Biochemist: The binder covers a helix, a loop and the adjoining strand of the signal recognition particle 19 kDa protein from a Candidatus Bathyarchaeota archaeon. It is a nanobody, and both chains are numbered sequentially, without antibody conventions.

Target: MADRVLKRPGKALIWPVNIDLTKTAGQGRKIRRELCVATPKLQEISRAAESLGLEYEVHKDASRPNSWWDKTGYIIVDKRHNSKRKILEMLASEIKRLRSA

Starting binder: QVQLVESGGGLVQAGGSLRLSCAASRRSLSTYTMAWFRQAPGKEREFVAKIRWSDGSTTYGDSVKGRFTISRDKGKNTVYLQMDSLKPEDTAVYYCAADRGYSTVTDPDFVHYWGQGTQVTVSS

Co-folded model of the target and the binder:
């Protein structure tokens, strides 16, 4: 995928592995394991983004370059005033809340 | 947050027409795609039609192409489904749906907002 064509200033690309407590940092987890959720699904992440009032786009059938066999998809989120790390924490926290609801 | 309320369902004879409406809450729909789904007894929810709010782009399910027309009225925050040449197999509960993704709105697992549904019954 050409980065310049798809570059989205002020946006973050979020893969399910980024917040997956079952994955290592080497596999793509980007926040502390205690802040993650087990085996998050793309639709859970999109629902969390909607619930939080974030601006986002869903891309269902994409895979990460170093995990081409795993077509998890991703979302693109408008970060606004947040870091990508903060966005990941917010999404994971909201998924936890939605799962216990 | 989007609340959706369908209306216009009822009983109609085969070959007839019916117009469904879906009024959305007062929130802006400019980043949403609106869609209609239907569910016949014993079947899964089936995509019927969608319309991107911003530019009016539409897509239809194969079973309804040429017979159904989706449209919107931005001033009333309302989406419509005009159903012509109705057949008994169109009998179902019709649901209004909203999602931000044009491609994802056809997948019920990604739909974020659903209406309560309105019954359409087409008699032979």
């Amino acid at each position: 995928m050409a980065d310049r064509v798809l570059k989205r200033p002020g946006k973050a690309l979020i893969w399910p592995v980024n917040i997956d407590l079952t994955k290592t940092a080497g596999q793509g987890r980007k926040i502390r394991r205690e802040l993650c959720v087990a085996t998050p699904k793309l639709q859970e992440i999109s629902r969390a983004a909607e619930s939080l009032g974030l601006e986002y786009e869903v891309h269902k059938d994409a895979s990460r370059p170093n995990s081409w066999w795993d077509k998890t998809g991703y979302i693109i989120v408008d970060k606004r005033h947040n870091s990508k790390r903060k966005i990941l924490e917010m999404l994971a926290s909201e998924i936890k809340r939605l799962r216990s609801a | 947050q989007v609340q959706l309320v369908e209306s216009g369902g009822g009983l109609v004879q085969a070959g007839g027409s019916l117009r469904l409406s879906c009024a959305a809450s007062r929130r802006s729909l400019s980043t949403y795609t609106m869609a209609w789904f239907r569910q016949a007894p014993g079947k899964e929810r089936e995509f019927v039609a969608k319309i991107r709010w911003s530019d009016g782009s539409t897509t239809y399910g194969d079973s309804v192409k040429g017979r159904f027309t989706i449209s919107r009225d931005k001033g009333k925050n309302t989406v419509y489904l005009q159903m012509d040449s109705l057949k008994p197999e169109d009998t179902a509960v019709y649901y209004c749906a909203a999602d931000r993704g044009y491609s994802t709105v056809t997948d019920p697992d990604f739909v974020h907002y659903w209406g309560q549904g309105t019954q359409v019954t087409v008699s032979s």

Structural biologist: None of these binders has been made or assayed; structures and binding effects alike are predictions. Each candidate is built on the reference, the best design so far, and compared with it.

Biochemist: I'm worried D99N, in CDR3, might wreck binding. Should I be?

Structural biologist: No, it is predicted to help. The starting design has no reliable pose, whereas neutral Asn99 grazes target Tyr56. Shedding a negative charge may suit a site with several glutamates. This becomes the reference.

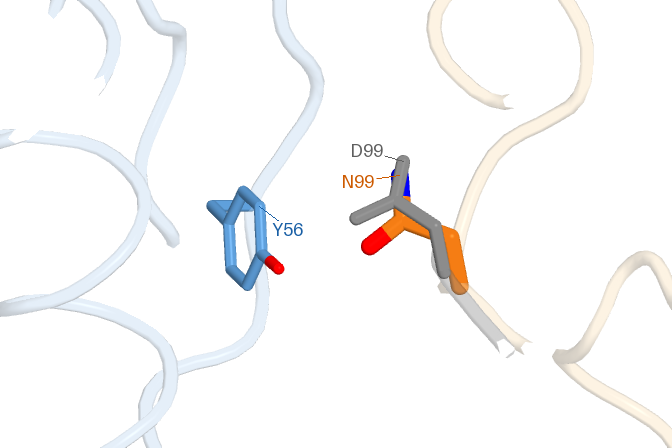
D99N near target Tyr56, with the old side chain gray, the new one orange and target residues blue. The close-ups each come from a single predicted structure, whose polar contacts are dashed; some don't hold up in repeat predictions, and the text doesn't count them.

Biochemist: Should Y32F with R100G bind worse than the reference?

Structural biologist: No, better in the prediction, so both stay. In CDR1, Phe32 skims target Glu50 as the tyrosine did. In CDR3, Arg100's salt bridge to Glu50 and packing on target Tyr56 give way to a hydrogen bond from Gly100's backbone to Tyr56, and binder Thr104 leaves target Val58. These contacts don't readily explain the gain.

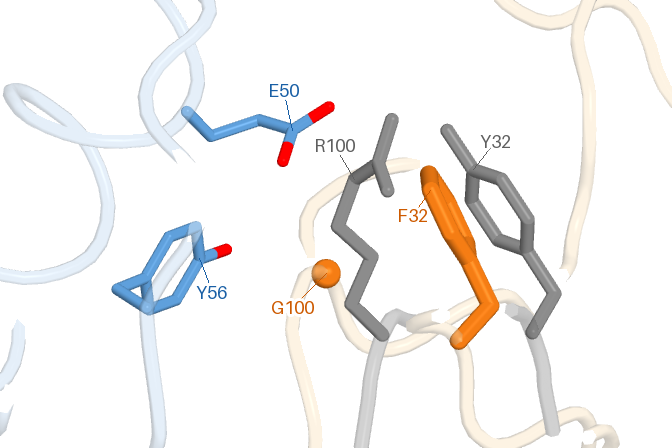
R100G and Y32F with target Glu50 and Tyr56.

Biochemist: Is R27L with F32L an improvement?

Structural biologist: No, a predicted step backward. Arg27's salt bridge to target Glu50 goes, and neither CDR1 leucine holds a contact. Binder Gly100 loses its hydrogen bond, though binder Asp107 gains packing on target Lys60.

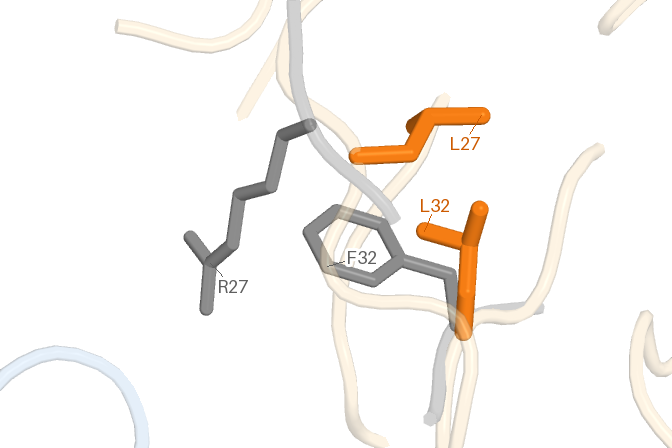
R27L and F32L, with the old binder laid onto the new pose.

Biochemist: Should I worry about G100R, H112F and Y113H together in CDR3?

Structural biologist: No, they should enhance predicted binding, and all carry forward. The restored Arg100 salt-bridges and hydrogen-bonds to target Glu50, packing there and on Gly53 and Tyr56. Phe112 gives up histidine's hydrogen bonds to target Ser46 and Tyr56 but lies along the helix on Gln43, Ser46, Arg47 and Glu50. His113 keeps tyrosine's hydrogen bond to Glu50. Binder Thr104 regains target Val58, and binder Asp109's backbone bonds to Gln43. No single swap can take the credit.

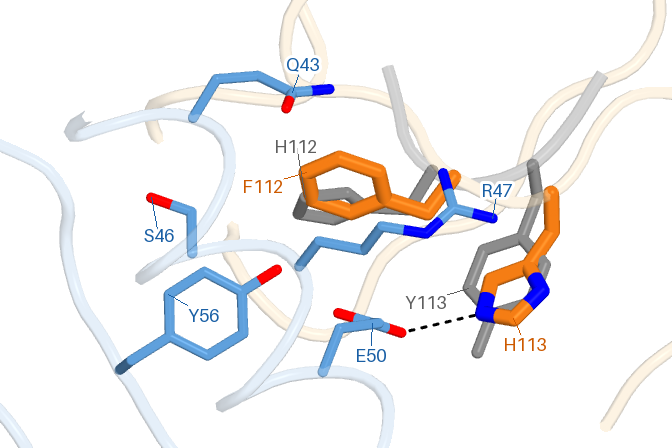
H112F and Y113H with target Gln43, Ser46, Arg47, Glu50 and Tyr56.

Biochemist: Would D109E with F112H bind less well?

Structural biologist: Yes, it is modelled as worse than the reference. Glu109 loses the backbone hydrogen bond to target Gln43. His112 bonds to target Ser46 and Arg47 but stops packing on Gln43, and binder Arg100's salt bridge disappears. The new polar contacts apparently don't compensate.

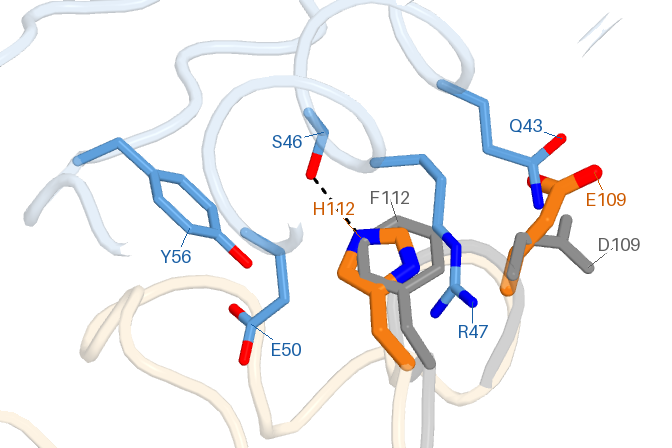
F112H and D109E with target Gln43, Ser46, Arg47, Glu50 and Tyr56.

Biochemist: Does S103V, also in CDR3, improve things?

Structural biologist: No, it's predicted to be on par, so the reference stands. Ser103 only brushes target Val58 and valine makes no lasting contact, so little seems at stake in this pose.

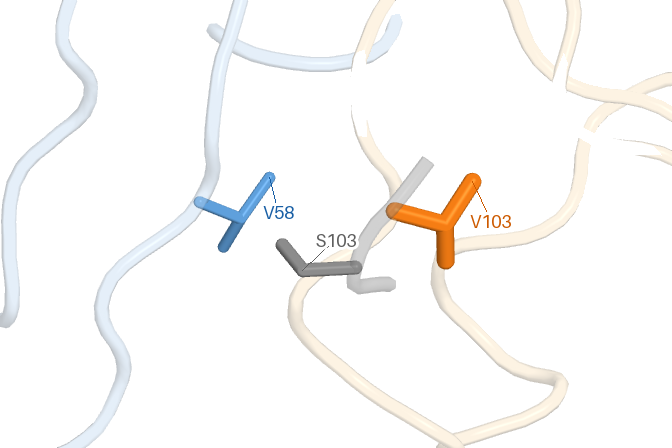
S103V beside target Val58.

Biochemist: Might F112K ruin binding?

Structural biologist: Yes, binding is predicted to worsen greatly. With Phe112's ring gone from the target helix, no reliable pose remains. A flexible, charged lysine probably can't replace that flat packing surface, especially beside target Arg47.

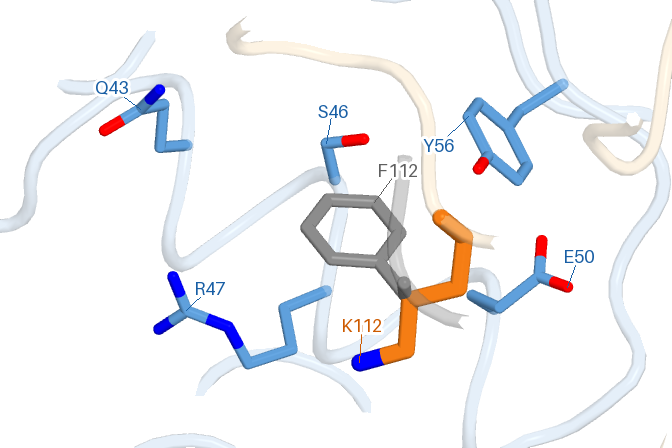
F112K with target Gln43, Ser46, Arg47, Glu50 and Tyr56.

Biochemist: Should F110P fall below the reference?

Structural biologist: Yes, far below in predicted binding. Phe110, in CDR3, spans helix and strand, contacting target Leu42, Gln43, Ser46, Val58 and Lys60. With proline there is no dependable pose, presumably because it lacks the reach and constrains the backbone.

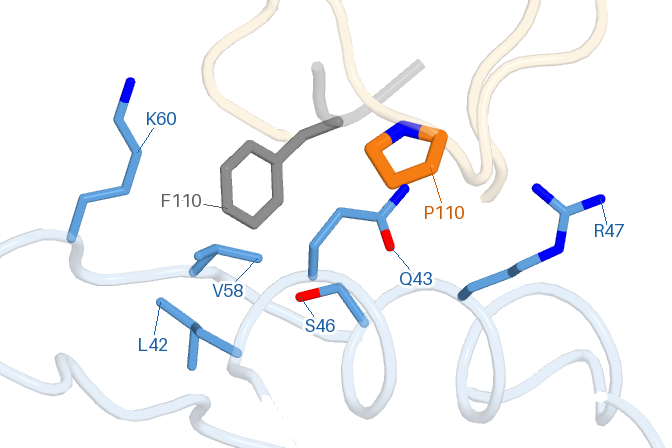
F110P laid onto the earlier pose, with target Leu42, Gln43, Ser46, Arg47, Val58 and Lys60.

Biochemist: Is F110H an improvement?

Structural biologist: No, a large predicted setback. Histidine packs on target Gln43 and hydrogen-bonds to Ser46, but loses Leu42, Val58 and Lys60. A smaller, polar ring seems poorly suited to this greasy patch.

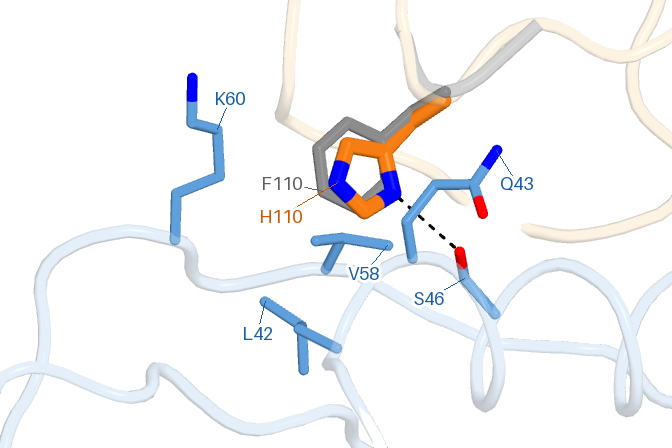
F110H with target Leu42, Gln43, Ser46, Val58 and Lys60.

Biochemist: Are G101F, D109L and F112D together cause for concern?

Structural biologist: Yes, predicted binding falls sharply. Gly101 lay lightly against target Glu50 and Tyr56, Asp109 bonded to Gln43, and Phe112 covered the helix. Now the pose is uncertain, and I can't apportion blame among these CDR3 swaps.

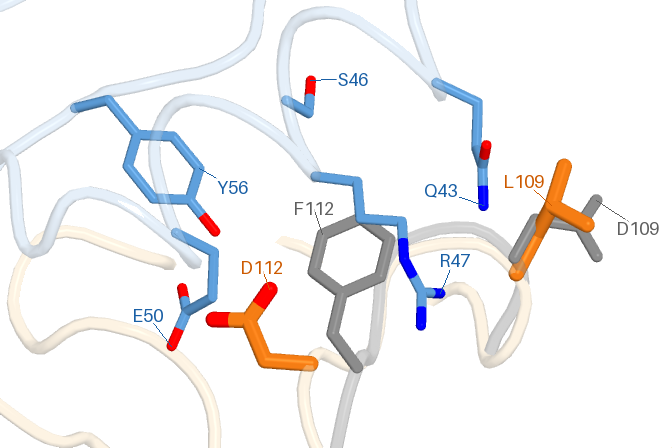
F112D and D109L laid onto the earlier pose, with target Gln43, Ser46, Arg47, Glu50 and Tyr56.

Biochemist: Would F110L bind worse?

Structural biologist: Yes, much worse in the model. Leucine merely grazes target Gln43 and Lys60. Binder Arg100 gains contacts with target Gly53, Leu54 and Tyr56 but loses its salt bridge, and binder Asp109 loses its hydrogen bond. Being hydrophobic seems insufficient without phenylalanine's size and shape.

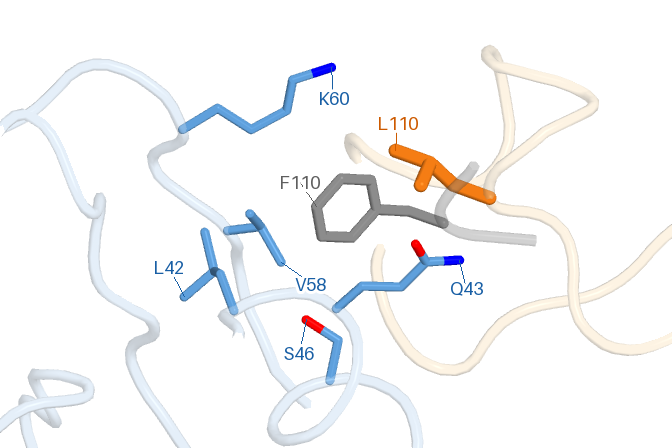
F110L with target Leu42, Gln43, Ser46, Val58 and Lys60.

Biochemist: Does F112E beat the reference?

Structural biologist: No, it is predicted to be far worse. The ring's helix packing gives way to no trustworthy pose. Since lysine also fares badly, I suspect the trouble is replacing a ring with a charge of either sign.

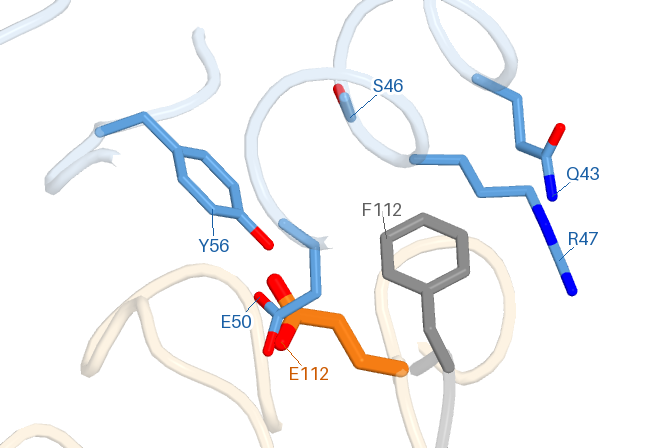
F112E laid onto the earlier pose, with target Gln43, Ser46, Arg47, Glu50 and Tyr56.

Biochemist: Could T31P with F110I damage binding?

Structural biologist: Yes, severely, by prediction. In CDR1, Pro31 loses threonine's faint contact with target Glu55. Ile110 retains only target Val58 from phenylalanine's patch. The other swaps at 110 make isoleucine the likelier cause, though it isn't isolated.

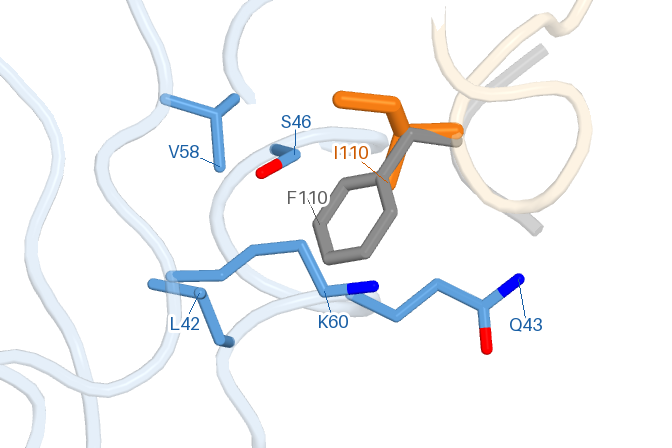
F110I with target Leu42, Gln43, Ser46, Val58 and Lys60.

Biochemist: Should T104S, in CDR3, bind worse?

Structural biologist: No, it is expected to bind better and becomes the reference. Both residues pack on target Val58, so that contact doesn't explain it. Dropping a methyl may let the loop settle against the strand, since binder Ser103 now hydrogen-bonds there.

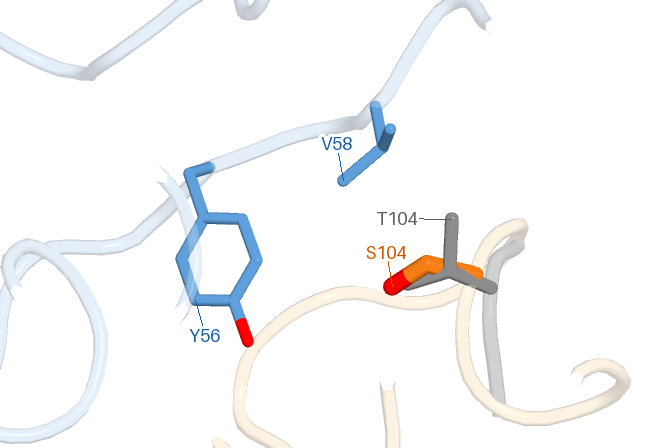
T104S with target Tyr56 and Val58.

Biochemist: Is G101M a step forward?

Structural biologist: No, a big predicted step back. Glycine sits lightly against target Glu50, Tyr56 and Glu57, while methionine finds no stable contact. Binder Thr31, Asn99 and Ser104 lose their holds on target Glu55, Tyr56 and Val58, respectively. The loop may need glycine's smallness or flexibility.

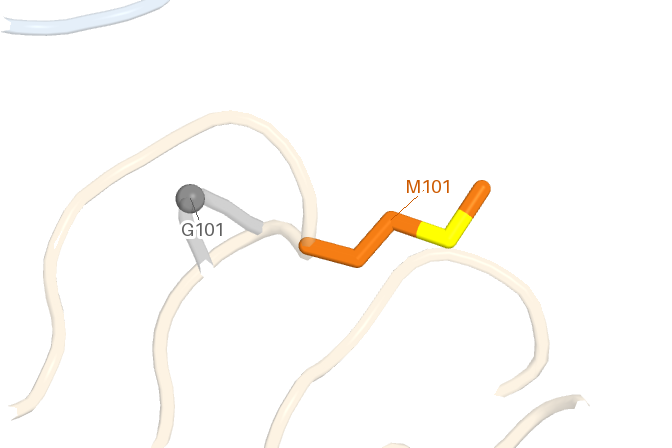
G101M, with the old binder laid onto the new pose.

Biochemist: Should S103P worry me?

Structural biologist: Yes, binding is predicted to weaken. In this reference, Ser103 hydrogen-bonds to target Glu57 through backbone and side chain, and to Val58's backbone. Proline, with neither an amide hydrogen nor a hydroxyl, just brushes Val58.

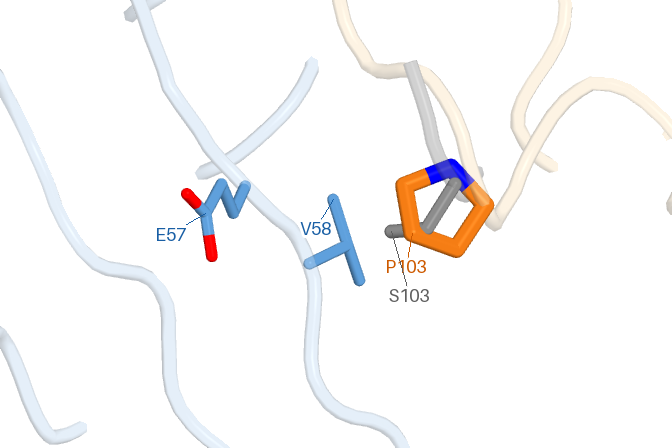
S103P with target Glu57 and Val58.

Biochemist: Would S103N with D109E bind worse than the reference?

Structural biologist: No, about the same in the prediction, so neither is adopted. Asn103 keeps only the backbone hydrogen bond to target Glu57, and Glu109's backbone bonds to target Gln43 as aspartate's did. The backbone seems to matter more than the side chain at both positions.

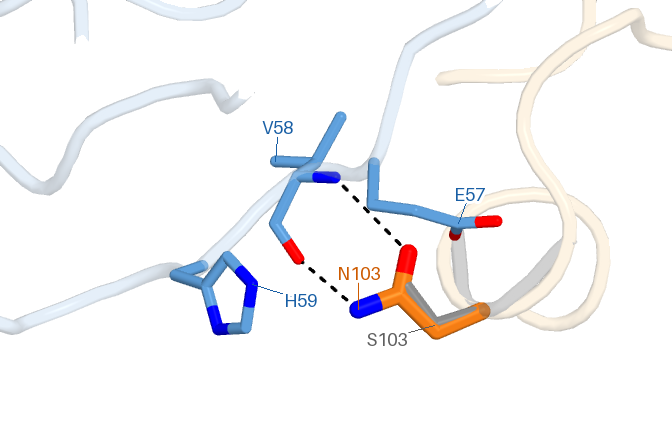
S103N with target Glu57, Val58 and His59.

Biochemist: Which design comes out best?

Structural biologist: The T104S candidate, which also carries Y32F, D99N, H112F and Y113H, with Arg100 restored. It has a confident modelled interface and is predicted to bind far better than the start.

Its sequence: QVQLVESGGGLVQAGGSLRLSCAASRRSLSTFTMAWFRQAPGKEREFVAKIRWSDGSTTYGDSVKGRFTISRDKGKNTVYLQMDSLKPEDTAVYYCAANRGYSSVTDPDFVFHWGQGTQVTVSS

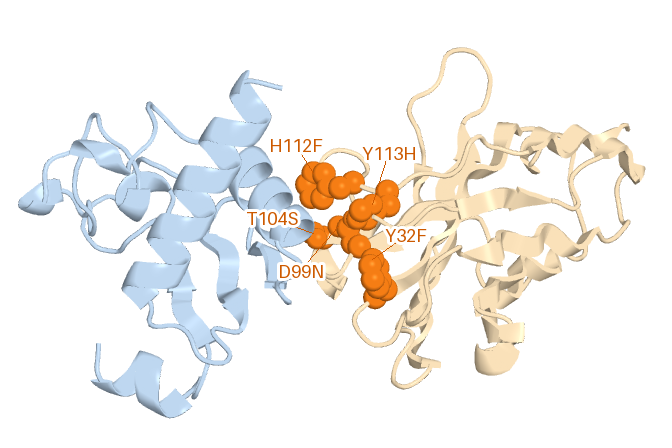
The final complex, with the target pale blue, the binder pale orange and side chains that differ from the start as orange spheres.

Biochemist: So what does this target want from a binder?

Structural biologist: The predictions favor an interface carried by CDR3 and anchored by two phenylalanines: Phe110 between helix and strand, and Phe112 along the helix. Around them, binder Arg100 and His113 engage target Glu50, neutral Asn99 bonds to target Tyr56, and binder Asp107 pairs with target Lys60, although only Asn99 among these is supported by a lone swap. Along the strand, they favor glycine at binder position 101, a backbone free to hydrogen-bond at 103, and serine over threonine at 104. They argue against smaller or aliphatic residues at 110, charges at 112, bulk at 101 and proline at 103.